The chemical problem at this site is a mixed surface. A nonpolar strand, whose backbone can still form hydrogen bonds, lies beside a helix and is ringed by charged residues of both signs. A binder must cover the greasy part snugly, satisfy the exposed polar groups, and avoid burying a charge without a partner. The target is the bacterial ATP-dependent helicase hrpB, possibly one domain of it, and the binder is a nanobody. Structures and outcomes alike are a model's predictions, scored by computer and never measured at the bench.

Target sequence: MPSGSRVRVDYADPAAPVLAVKLQETFGWADAPRVAGGRVPVLLHLLSPAGRPVAVTADLASFWRTGYPQVRAELRGRYPRHPWPEDPTTAEPTRRAAPRRR

Starting nanobody: QVQLQESGGGLVQPGGSLRLSCAASGTTVEDDYFGWYRQAPGKERELVASITDLGFTNYAESVEGRFTISRDNVKNTLYLQMNSLKPEDTAMYYCRDFTSKSWGQGTQVTVSS

Co-folded model of the target and the binder:
């Protein structure tokens, strides 16, 4: 679990906790976080900069490979000031928005 | 109250295809976001496909390229097209409305070698 994160995990279904988070805050993650001592993976609701879901997944690695390219292609024109790295798993998230890279 | 009714399951040979349907009432499939889960005997329920209200889809690695989630806003129905089926796809399949947190009753898919 990321230390210092104020991420709100929804435990309404304790067997399937939900984490809603903006997509850019997950850059650098290889896998979804786990709860309950690492035994329970969270279901991710990945959000656009405007807070609307652009993916629902329990398999973040698969999303980075196959889903993220489609989301990036669709949304970077609408949100040109947000970072849209080609390889988000090597991008570094920060407490502030990550600097844009060329 | 959101209600979801799955159908289209059955027995199929490896390599075959099935299309599952999830008829929704109490909501519109265009307004909510949905997923298909499956549960094999002795295993936990797993998400295999999802679609957001904006139309973005996502798939588990184990079904990528073989399964396609879609919706028909006129019939208010969610679909899962399952191609190139394998014995490991054998499971009870459930649809879920992530917005209302509702589940369907499930439809059995059996892929026998």
């Amino acid at each position: 679990m990321p230390s210092g994160s104020r991420v709100r995990v929804d435990y309404a279904d304790p067997a399937a906790p939900v984490l809603a988070v903006k997509l850019q805050e997950t850059f650098g993650w290889a896998d979804a976080p786990r709860v309950a001592g690492g035994r329970v993976p969270v279901l991710l609701h990945l959000l656009s900069p405007a807070g609307r879901p652009v993916a629902v997944t329990a398999d973040l690695a698969s999303f980075w490979r196959t889903g993220y390219p489609q989301v990036r292609a669709e949304l970077r024109g609408r949100y040109p000031r947000h970072p849209w790295p080609e390889d988000p798993t090597t991008a570094e998230p920060t407490r502030r928005a990550a600097p844009r890279r060329r | 109250q959101v209600q979801l009714q799955e159908s289209g399951g059955g027995l199929v040979q490896p390599g075959g295809s099935l299309r599952l349907s999830c008829a929704a009432s109490g909501t519109t499939v265009e307004d909510d976001y949905f997923g298909w889960y499956r549960q094999a005997p002795g295993k936990e329920r797993e998400l295999v496909a999802s679609i957001t209200d904006l139309g973005f889809t996502n798939y588990a690695e184990s079904v990528e390229g073989r399964f396609t989630i879609s919706r028909d806003n006129v019939k208010n129905t969610l679909y899962l097209q399952m191609n190139s089926l394998k014995p490991e796809d054998t499971a009870m399949y459930y649809c879920r409305d992530f917005t209302s947190k509702s589940w369907g009753q499930g439809t059995q898919v059996t892929v026998s070698s």

Residues are numbered sequentially along each chain, not by an antibody scheme. On the target, L43, V54, A55 and V56 supply the nonpolar strand surface, V71 and L75 the greasy face of the helix, and D10, R52, D59, R65 and E74 the nearby charges. The starting nanobody met them mainly through its second CDR loop (CDR2), helped by Y33 in CDR1 and F98 in CDR3. It was the first incumbent.

### Trial 1: S50->T + F56->H + T57->I

S50->T + F56->H + T57->I, applied to this binder, was predicted to yield a far looser binder of the target, so the incumbent stayed. All three residues sit in CDR2. In the incumbent, S50's side chain hydrogen-bonded to the backbone of target V56, F56 covered target V54, V71, E74 and L75, and T57 only grazed target Q70. The model could not place the replacements reliably, so the loss cannot be assigned to any one of them.

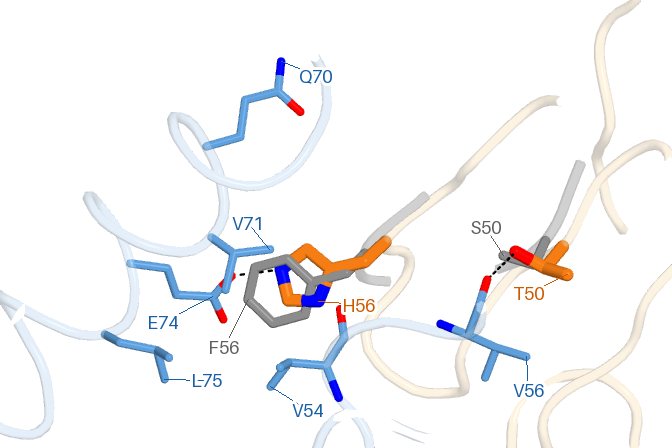
S50->T and F56->H, with the old side chains in gray, the new ones in orange, and target residues V54, V56, Q70, V71, E74 and L75 in blue. In every panel, a dashed line is a polar contact in that particular model; the text follows the consensus of the predictions, so the two can differ.

### Trial 2: Y59->V

Y59->V was predicted to leave complex formation about as favorable as before, and the incumbent stayed. This CDR2 residue met target S62 through a backbone hydrogen bond, which valine kept. That probably explains the tolerance: the side chain was not making the contact. Elsewhere, binder T52 lost its hydrogen bond to the backbone of target P53, while binder E61 and E64 gained contacts with target D59 and R65.

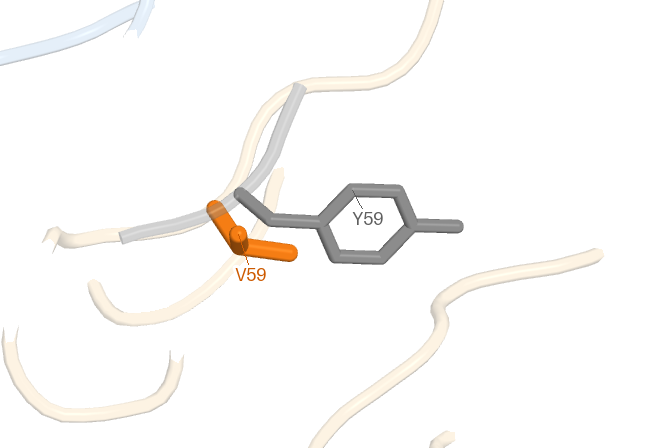
Y59->V, with no target residue close enough to be drawn.

### Trial 3: R96->H

R96->H yielded a binder that, compared to the incumbent, was expected to grip the target just as firmly; it was not carried forward. R96, in CDR3, had only brushed target D13, and H96 made no steady contact at all. With so little contact to lose, a neutral result is unsurprising.

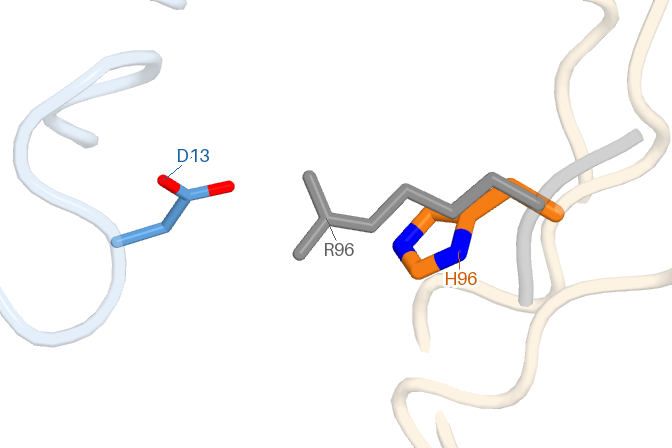
R96->H in CDR3, beside target residue D13.

### Trial 4: D31->E

For the D31->E variant, the predicted strength of binding persisted, and the incumbent stayed. Position 31, in CDR1, had no steady target contact before or after. The change also kept the negative charge and merely lengthened the side chain, so little was likely to shift.

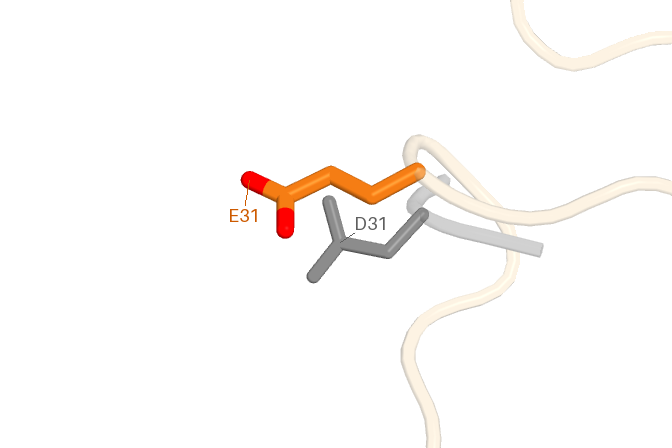
D31->E in CDR1, with no target residue close enough to be drawn.

### Trial 5: S50->F

S50->F, applied to this binder, was predicted to yield a far looser binder of the target, and the incumbent stayed. Serine had lain against target V56 and hydrogen-bonded to its backbone. Phenylalanine is much larger and has no side-chain group for that bond, and the model found no dependable position for it. The likely reason is that there was no room for the ring.

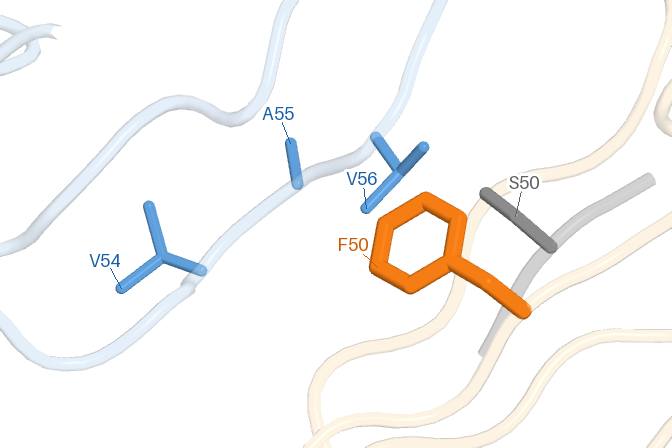
S50->F in CDR2, near target residues V54, A55 and V56.

### Trial 6: D53->N

D53->N was predicted neither to favor nor to disfavor complex formation noticeably, so the incumbent stayed. D53, in CDR2, had formed a salt bridge with target R52. Asparagine, which is neutral, lost it and kept only a slight touch on target P53. The salt bridge therefore seems to have contributed little, on balance, to the predicted binding.

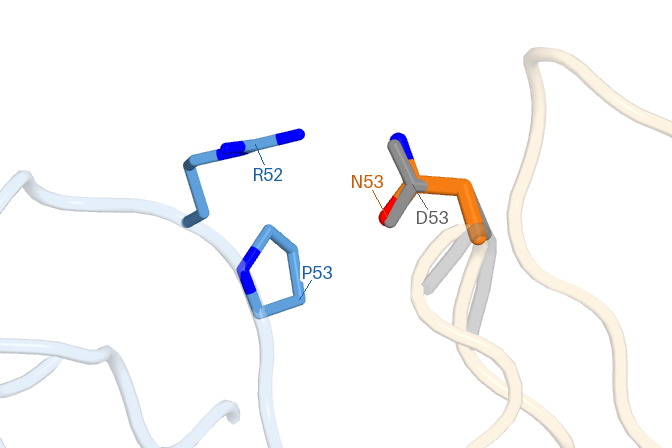
D53->N in CDR2, near target residues R52 and P53.

### Trial 7: T52->V

T52->V yielded a binder that, compared to the incumbent, was predicted to grip the target more firmly, and it became the new incumbent. Threonine's side chain had hydrogen-bonded to the backbone of target P53 while resting against P53, V54 and A55. Valine gave up the bond but kept all three neighbors. A plausible reason is that a nonpolar side chain of similar size suits this greasy patch better. Binder E61 and E64 also gained the contacts seen in Trial 2, where they had brought no overall gain, and binder N58 lost its hydrogen bond to target T57.

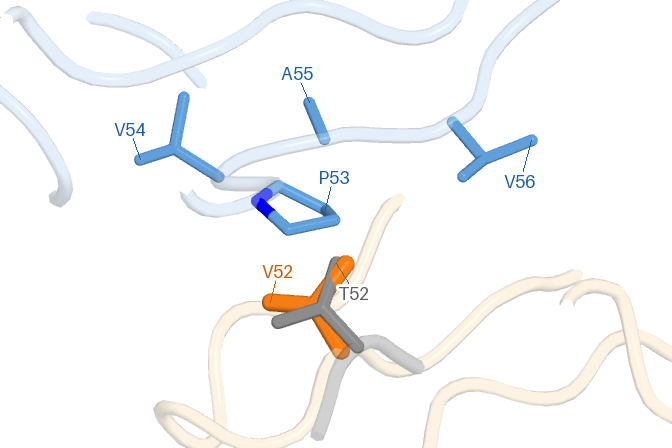
T52->V in CDR2, against target residues P53, V54, A55 and V56.

### Trial 8: S50->H + L54->N + F98->Y

For the S50->H + L54->N + F98->Y variant, the predicted strength of binding shrank greatly, and the incumbent stayed. Before the change, S50 held the backbone of target V56, F98 in CDR3 lay against the V56 side chain, and L54 touched target R52, P53 and V54 only lightly. None of the three new side chains could be placed with confidence. Position 50 had already proved sensitive, but this trial cannot separate its share from the others.

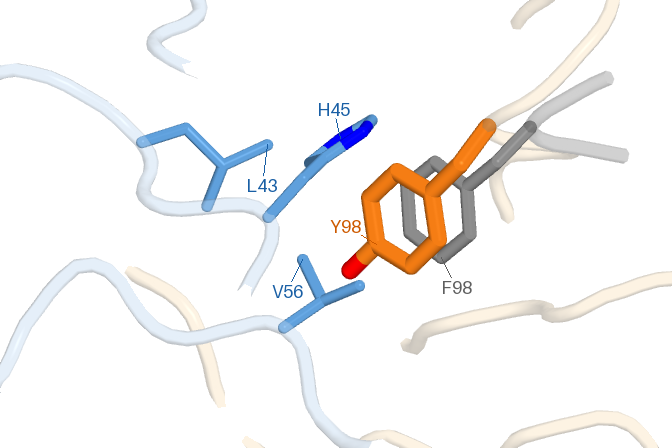
F98->Y in CDR3, near target residues L43, H45 and V56.

### Trial 9: Y33->W

Y33->W, applied to this binder, was predicted to yield a binder equivalent to the incumbent, which stayed. Y33, in CDR1, lay against target H45, P53 and V56, and tryptophan covered the same three residues. One large aromatic side chain apparently did the work of another.

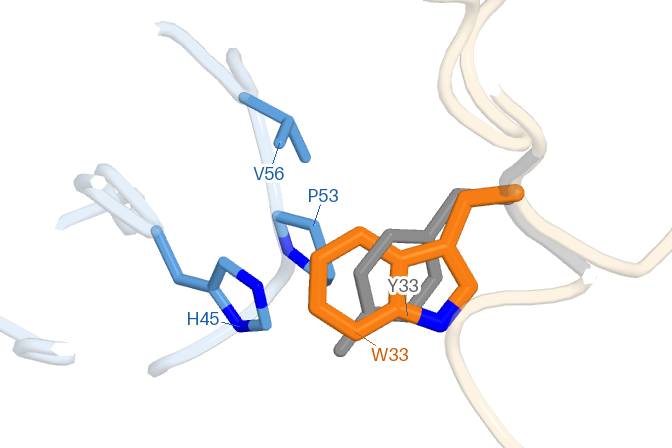
Y33->W in CDR1, near target residues H45, P53 and V56.

### Trial 10: Y33->Q

Y33->Q was predicted to favor complex formation, and it became the new incumbent. Glutamine kept contact with target P53 and V56 but gave up H45. An aromatic ring thus appears unnecessary here, although the contacts alone do not show why glutamine should do better than tyrosine.

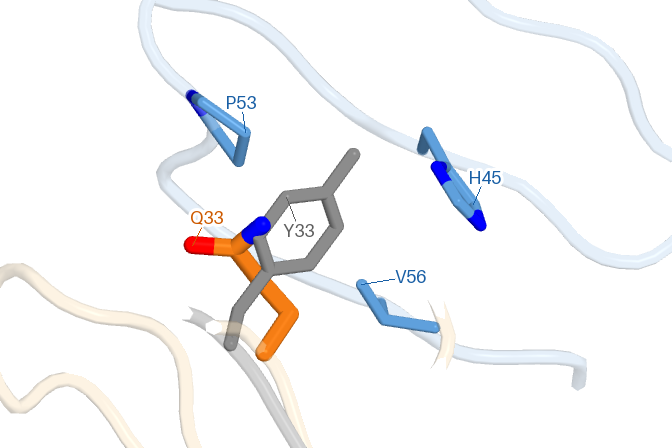
Y33->Q in CDR1, near target residues H45, P53 and V56.

### Trial 11: S50->D

S50->D yielded a binder that, compared to the incumbent, was predicted to grip the target far less firmly, so the incumbent stayed. Aspartate still hydrogen-bonded to the backbone of target V56 and still lay against that residue, so the local contacts do not explain the drop. The likeliest culprit is the new negative charge, set against a nonpolar side chain. Farther off, binder E64 lost a hydrogen bond to target S62, and binder K101 a salt bridge with target D10.

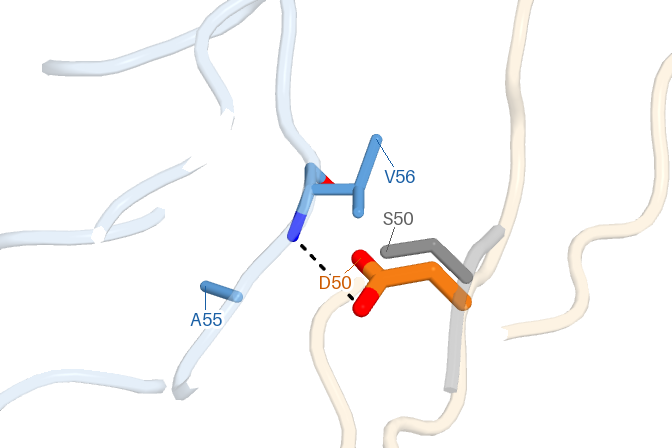
S50->D in CDR2, near target residues A55 and V56.

### Trial 12: D32->N + D53->S + N58->A

For the D32->N + D53->S + N58->A variant, the predicted strength of binding grew, and all three changes were carried forward in a new incumbent. D32, in CDR1, had no steady target contact before or after. In CDR2, S53 replaced the salt bridge to target R52 with a faint touch, and A58 met target F63 more lightly than N58 had. Contacts became sparser, so they do not explain the gain, and no single change can be credited. Trial 6 does agree that an acid at position 53 was dispensable.

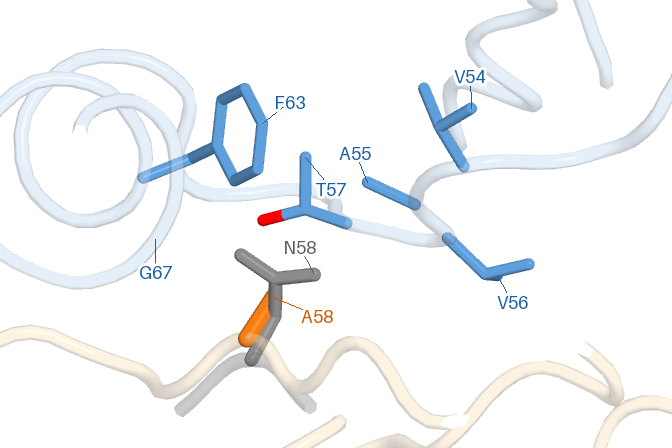
N58->A in CDR2, near target residues V54, A55, V56, T57, F63 and G67.

### Trial 13: V52->I

V52->I, applied to this binder, was predicted to yield a looser binder of the target, and the incumbent stayed. Isoleucine kept its contacts with target V54 and A55 but lost P53. It is as nonpolar as valine but larger, so the extra bulk probably fitted less well.

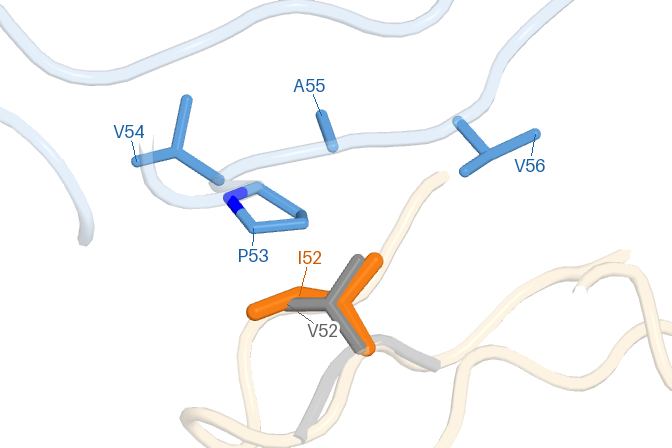
V52->I in CDR2, near target residues P53, V54, A55 and V56.

### Trial 14: K101->E

K101->E was predicted to leave complex formation unaffected, and the incumbent stayed. By this stage K101, in CDR3, made only light contact with target D10 and A12, and E101 made no steady contact. Reversing the charge probably mattered little because the side chain was hardly engaged.

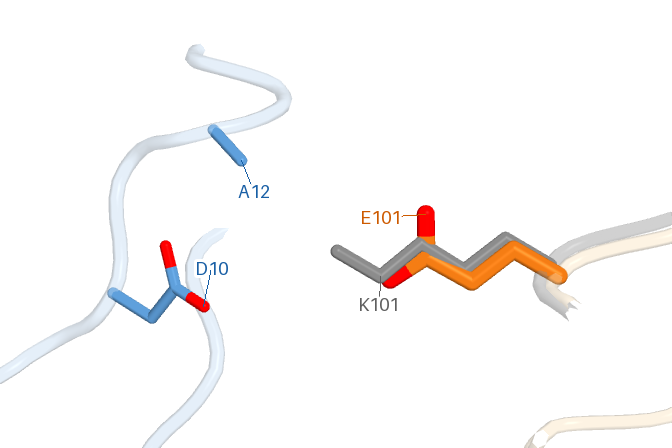
K101->E in CDR3, near target residues D10 and A12.

### Trial 15: F56->Y

F56->Y yielded a binder that, compared to the incumbent, was predicted to grip the target just as firmly, and it was not adopted. Tyrosine stayed against target V54, Q70, V71 and E74, lost L75, and gained a hydrogen bond to E74. The gain and the loss may have roughly cancelled.

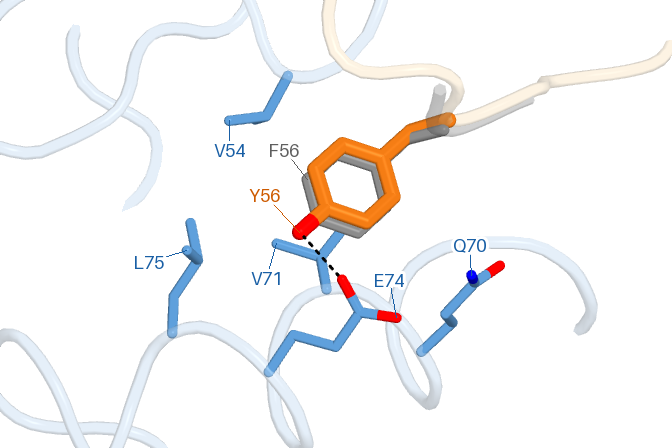
F56->Y in CDR2, near target residues V54, Q70, V71, E74 and L75.

### Trial 16: F56->G

For the F56->G variant, the predicted strength of binding shrank, and the incumbent stayed. Glycine has no side chain to cover the helix, and only a faint touch on target V54 remained of phenylalanine's five contacts. Losing that nonpolar cover is the probable cause.

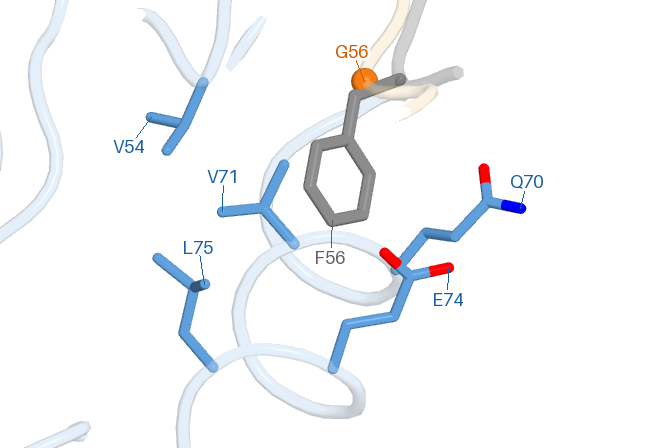
F56->G in CDR2, near target residues V54, Q70, V71, E74 and L75.

### The best design and what this target wants

The best design was the incumbent from Trial 12, carrying Y33->Q, T52->V, D32->N, D53->S and N58->A. It was predicted to bind far better than the starting nanobody.

Final nanobody: QVQLQESGGGLVQPGGSLRLSCAASGTTVEDNQFGWYRQAPGKERELVASIVSLGFTAYAESVEGRFTISRDNVKNTLYLQMNSLKPEDTAMYYCRDFTSKSWGQGTQVTVSS

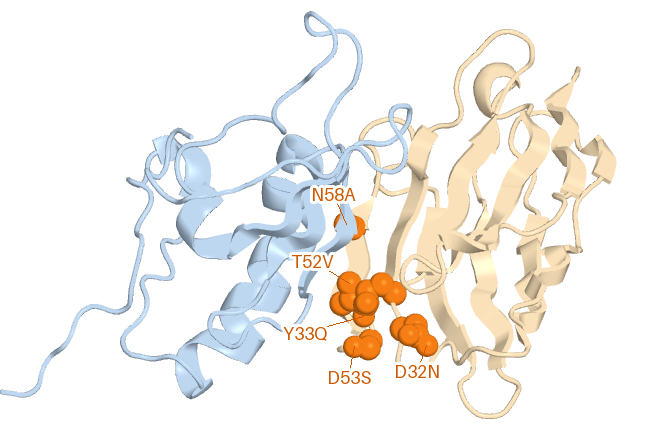
The whole final complex, with the target in pale blue, the binder in pale orange, and the side chains that differ from the start as orange spheres.

The predictions favor a CDR2 loop that fits the target's strand closely. Binder position 50 wants a small, uncharged side chain that can hydrogen-bond to the backbone of target V56. Serine was never bettered: phenylalanine and aspartate each failed badly alone, while threonine and histidine were tried only in combinations. Position 52 wants a compact nonpolar side chain, with valine favored over both threonine and isoleucine. Position 56 wants an aromatic ring over target V54 and the helix: phenylalanine and tyrosine served equally, and glycine did not.

Position 33 favored glutamine, with tyrosine and tryptophan behind it. F98 covers target L43 and V56 and looks worth keeping, though it was tested only alongside other changes. Position 59 works through its backbone, so its side chain has some freedom. An acid at position 53 is not needed, despite target R52 nearby. Positions 31, 96 and 101 tolerated the single changes tried.

What to avoid, then, is bulk or negative charge at position 50, extra size at 52, and an empty space at 56. A salt bridge at the rim should not be assumed to help just because it can form.